User: How does a small protein grip a surface of flexible lysines and arginines, with asparagine-rich loops between them? That is the problem at this site on the negative modulator of initiation of replication from Orbaceae.

Target: MKTIEIDDELYHYIASQTQHIGESASSILRRLLKCETTTVPSMVVANVASQTSIKLPATSLLSLIHHSNYIDEKKTVNRFLMLLSALYQENSSRFSLAATSLHGSKRRYLATDEKSLIDTGNNTKPKAIPDTPYWVVTNNNSARKSYILKTIMDNMELSPSIITTVLDNFIAKAGE

Starting minibinder: QDDLIFVSAQIIAEGGIYTLTISEDGEAYPETETFKTRSELLAFFKEYIDDNIEVARERRAAQ

Structure prediction before any mutation:
């Protein structure tokens, strides 16, 4: 269970909605948001075929994380979109294959159609990935964004050292 | 425990617009989204919270 920091006003509102002694904040929030999920579905992990033997050099991806446009971008969501765009430009065929296997237990993260992202979840604000035909959900924390990036990079078979370098950079800047 | 992510959320209703700002621990430039209705904001926020719960479960399952 993750800890959520909320301001005093929201905290008092949530606490005022307690109906049972010892009721968890999660229980209160599920009731207030009219969540009817009875179980948490297991995560489905897409498996990339092992017959591919050549790792992508990721030249434009490494170029991006050292470029002033990326370094100076303060918003985590904008850096996320820049990285996804660079991954597509690295190899659009491998990106498209990785995108088709990427999804959460309840919703799709990435699609060429904005409407399909809206229809499969409760988030209403997917964002277009620049210079690609793709849209991505962004109403998630940096850990989820990092998971999406890692899964795409793994499925595109980028080298582990490149994946680690890019993800460490992305996470470090998110914490600035 | 390396899965600790502190999140603060601020909701402002002003001028017929609902604004949600969600800040992760140590984040200087938090993301802000605007909505025409309270219901849209709460649905967006619920998806964010549910996903945070899923991230925590995935991390525990990987241990």

Expert: It needs to pair charges, satisfy hydrogen bonds and pack closely. All structures and effects here are computed, and none is confirmed by experiment. Each variant is compared with the reference, the best design so far.

User: The binder's Glu24 packs against the target's Asn141 and Ser142 and hydrogen-bonds to Ser142. Should E24P be considered a gain-of-binding variant?

Expert: No, it is predicted to lose binding, and its placement is uncertain. Proline cannot make those side-chain bonds and may distort the strand.

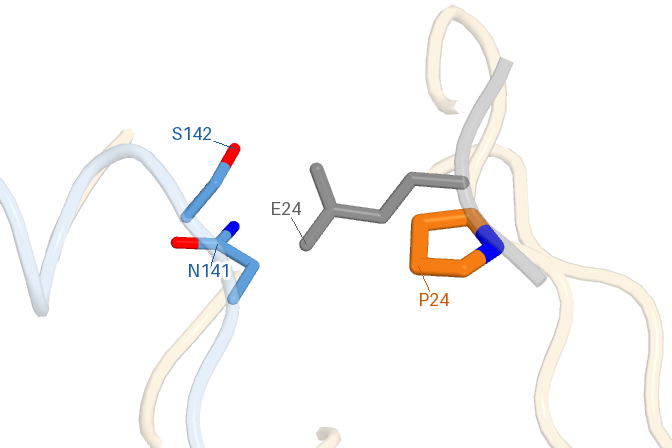
E24P beside the target's Asn141 and Ser142, with old side chains gray, new ones orange and target residues blue. Dashes in these pictures mark polar contacts in a single prediction; some don't hold up in repeat predictions, and the text doesn't count them.

User: E24L/Y48H/N52S also replaces Tyr48, lying against the target's Asn139 to Asn141, and Asn52, bonded to Asn141. Is it expected to enhance or reduce affinity?

Expert: Expected to reduce it sharply. No reliable pose emerges, perhaps because three contacts with one loop change together.

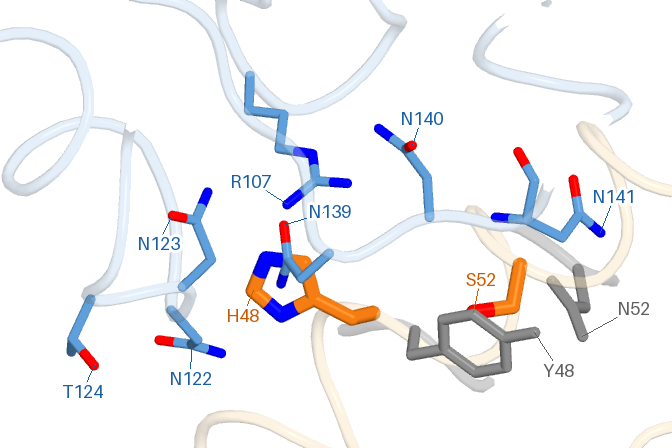
Y48H/N52S overlaid on the reference pose near the target's Asn139 to Asn141.

User: The binder's Glu27 grazes the target's Thr76, Ala174 and Glu176. How does E27Y change binding?

Expert: It erodes predicted binding and leaves the pose uncertain. Such faint original contacts do not explain why.

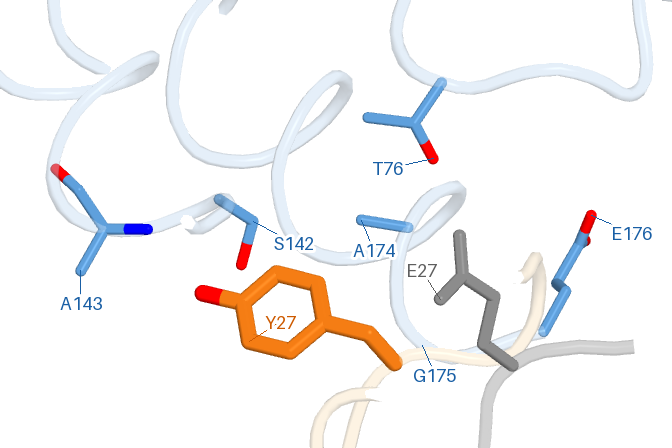
E27Y overlaid on the reference pose near the target's Thr76, Ala174 and Glu176.

User: Thr34's backbone bonds to the target's Lys125, Asp51 pairs with its Arg144, and Glu54 brushes that arginine. After T34L/D51H/E54Q, does the binder bind more or less avidly?

Expert: Far less avidly, the model suggests, with no dependable pose. Removing two acids near an arginine is a plausible cause.

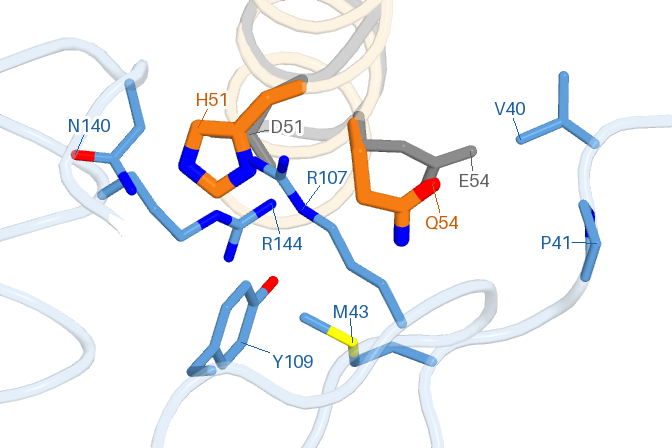
D51H/E54Q overlaid on the reference pose near the target's Arg107 and Arg144.

User: The binder's Ser8 makes no lasting contact. Does S8T count as a gain?

Expert: No, predicted binding is neutral. The pose shifts, but threonine also stays off the target.

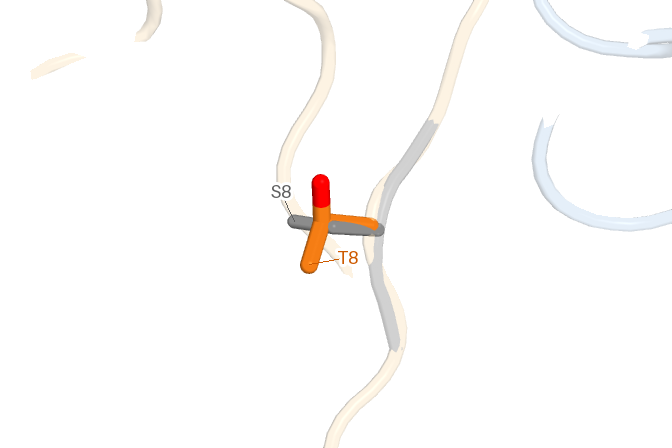
S8T, with no target residue close enough to draw.

User: The binder's Val55 rests against the target's Arg144. Should V55F enhance or reduce affinity?

Expert: It is expected to enhance it, and becomes the reference. The ring reaches the target's Ala143, Arg144 and Tyr147, probably covering surface that valine cannot.

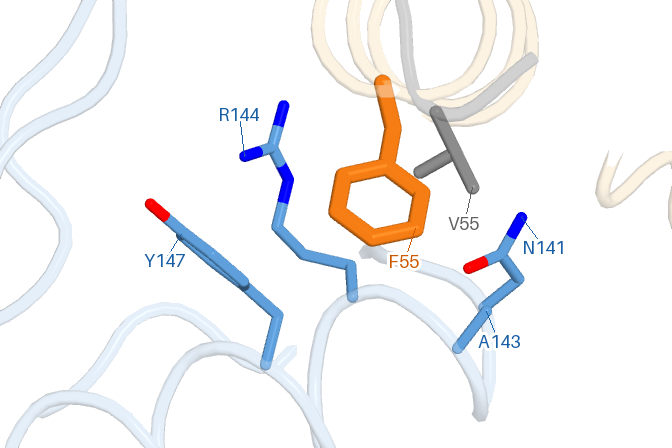
V55F beside the target's Ala143, Arg144 and Tyr147.

User: E40Q/A43L/F55M/E58F changes that ring, Glu58's salt bridge to the target's Arg144, and two residues near its Asn123. What happens to binding?

Expert: Predicted binding erodes badly. Met55 and Phe58 both touch the target's Tyr147, but contact with Ala143 and the Glu58 bridge disappear. Those losses may outweigh the new packing.

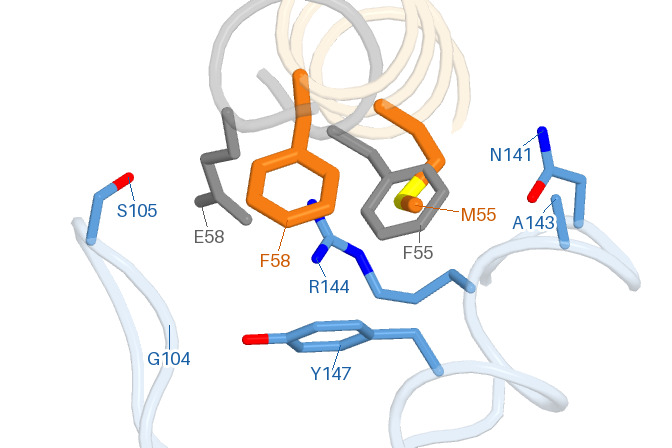
F55M/E58F beside the target's Ala143, Arg144 and Tyr147.

User: Glu47 pairs with the target's Arg107 and bonds to its Asn122. With E47T/Y48E/N52Y/F55S, which also changes the contacts along its Asn139 to Tyr147, is binding more or less avid?

Expert: Much less avid in the prediction, with no trustworthy pose. Losing a salt bridge and two packed rings probably strips the helix of support.

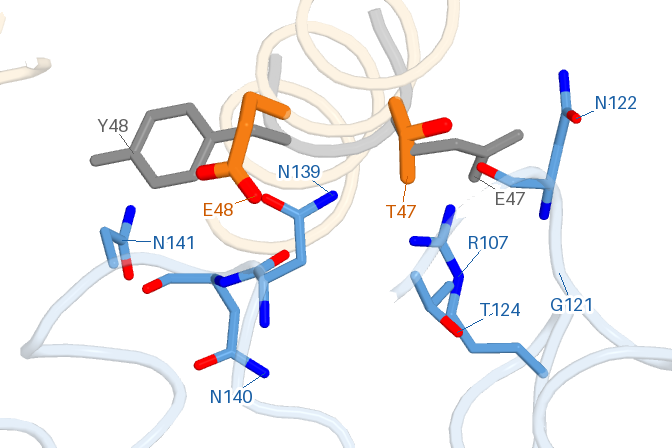
E47T/Y48E overlaid on the reference pose near the target's Arg107 and Asn139 to Asn141.

User: Ile5 touches the target's Asn141, Glu31 holds its Val77, Ala43 grazes its Asn122, and Phe55 covers its Arg144. Is I5N/E31M/A43T/F55Q a gain?

Expert: No, computed binding is neutral. In a shifted pose, Met31 lets go of Val77, while Gln55 packs against Arg144 and bonds to Asn141. New bonds from the binder's Glu27 and Ala28 may help offset the missing ring.

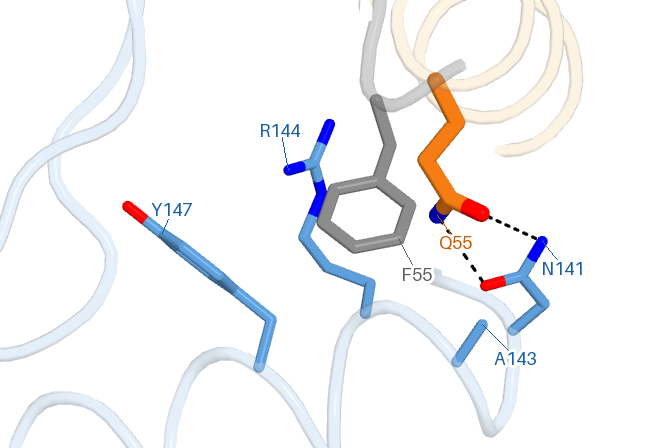
F55Q beside the target's Asn141 and Arg144.

User: Ala43 only skims the target's Asn122 and Asn123. Is A43L alone expected to be enhancing or reducing?

Expert: Expected to be neither. Leucine skims them too, so it is unlikely to explain the earlier four-substitution loss by itself.

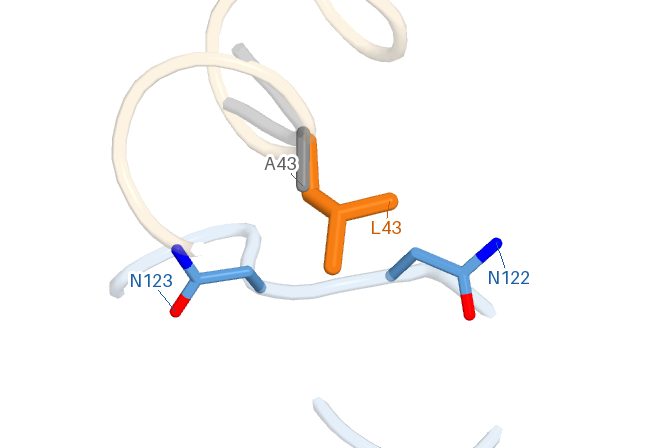
A43L near the target's Asn122 and Asn123.

User: How does F55K, replacing the ring against the target's Ala143, Arg144 and Tyr147, change binding?

Expert: It erodes modelled binding. Lysine hardly reaches Arg144, and like charges probably repel.

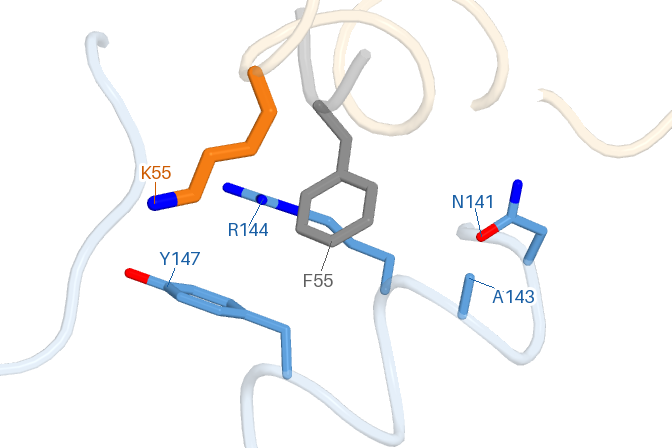
F55K near the target's Ala143, Arg144 and Tyr147.

User: E47D shortens the acid that meets the target's Arg107 and Asn122. More or less avid?

Expert: More avid, by prediction, making this the reference. The pose shifts, and aspartate keeps both partners while bonding to the target's Asn139. The shorter chain seems to fit this polar cluster better.

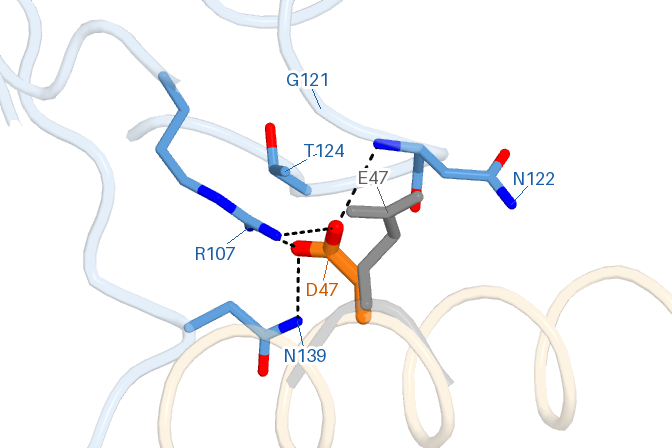
E47D beside the target's Arg107, Asn122 and Asn139.

User: E31S/F35A/D47L/D51E changes that aspartate, Glu31 by the target's Lys75, Phe35 against its Lys125, and Asp51 between its Arg107 and Arg144. Is this a gain?

Expert: No, a large loss is predicted. Glu51 keeps both salt bridges, but Ser31 and Ala35 lose contact, and Leu47 trades polar bonds for packing. Those three look the likelier causes.

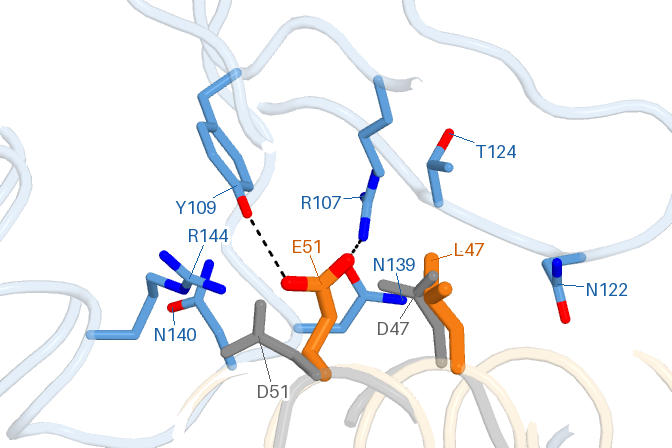
D47L/D51E beside the target's Arg107, Asn139 and Arg144.

User: The binder's Tyr29 leans on the target's Lys74. Should Y29F enhance or reduce affinity?

Expert: Neither is expected. The pose shifts but the ring keeps that contact, so the hydroxyl appears dispensable.

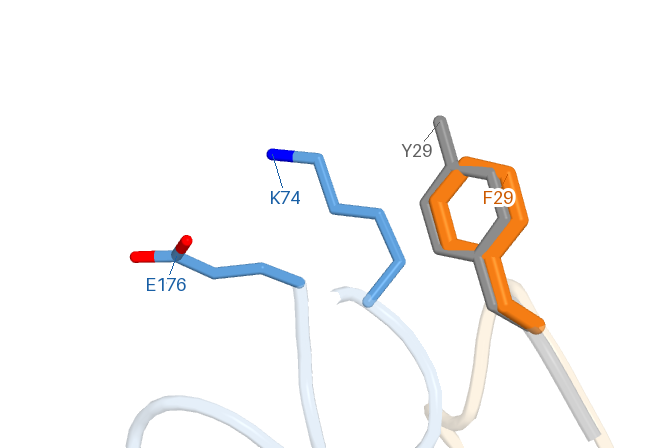
Y29F beside the target's Lys74.

User: Glu24 and Asn52 bond to the target's Ser142 and Asn141, Gly26 brushes its tail, and Phe55 covers its Arg144. What does E24F/G26T/N52L/F55D do?

Expert: It severely erodes predicted binding, leaving no credible pose. Lost hydrogen bonds and ring packing could both contribute.

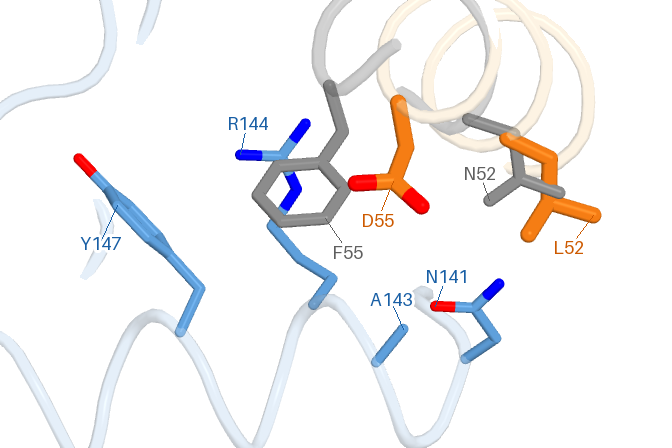
N52L/F55D near the target's Asn141, Arg144 and Tyr147.

User: Glu27 grazes the target's Thr76 and Ala174, Thr32 has no stable partner, and Tyr48 lines its Asn139 to Asn141. After E27V/T32V/Y48W, is binding more or less avid?

Expert: More avid in the model, so this becomes the reference. In a shifted pose, Val27 packs against the target's Ser142 and Val32 against its Lys75. Trp48 keeps the asparagine contacts and bonds to Asn140's backbone. Any of the three could contribute.

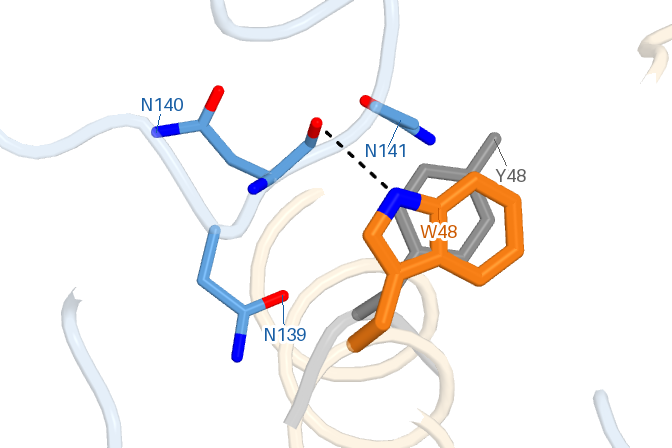
Y48W beside the target's Asn139 to Asn141.

User: Ala28 bonds to the backbone of the target's Ile171, Tyr29 touches its Lys74 and Arg79, Phe44 its Lys125 and Asn139, and Asn52 bonds to its Asn141. Is A28G/Y29F/F44W/N52A a gain?

Expert: Yes, a predicted gain, and it is carried forward. The pose shifts again. Gly28 adds a backbone bond to the target's Ala172, which Phe29 also touches. Trp44 and Ala52 keep their packing but each lose a hydrogen bond. Glycine may let the loop settle closer, though its effect is not isolated.

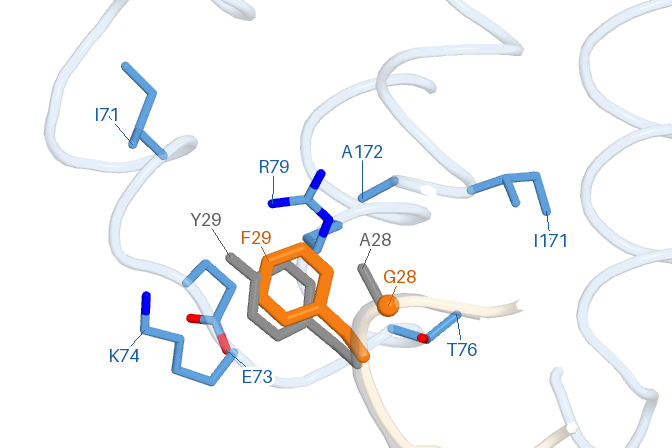
A28G/Y29F beside the target's Lys74, Arg79, Ile171 and Ala172.

User: Which design is best overall?

Expert: This last one, with a confidently modelled interface and predicted binding far above the start. It carries E27V/A28G/Y29F/T32V/F44W/E47D/Y48W/N52A/V55F.

Final binder: QDDLIFVSAQIIAEGGIYTLTISEDGVGFPEVETFKTRSELLAWFKDWIDDAIEFARERRAAQ

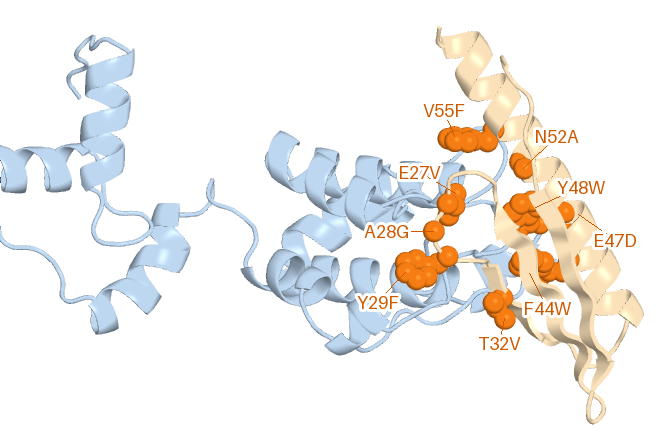
The final complex, with the target pale blue, the binder pale orange and changed side chains as orange spheres.

User: What does this target want from a binder?

Expert: The predictions favor aromatic side chains along the binder's helix: Phe55 against the target's Ala143, Arg144 and Tyr147, Trp48 along its asparagine loop, and Trp44 by its Lys125. They also favor acids, with Glu24 bonding to the target's Ser142, Asp51 and Glu58 pairing with its Arg144, and a short Asp47, which ends up at its Asn123. The binder's loop at 27 to 30 supplies backbone bonds and compact packing. Phe55 and Asp47 have the clearest support, since each helps as a single substitution.

The predictions argue against proline at binder position 24, tyrosine at 27, lysine at 55, and removing several salt bridges or packed rings at once.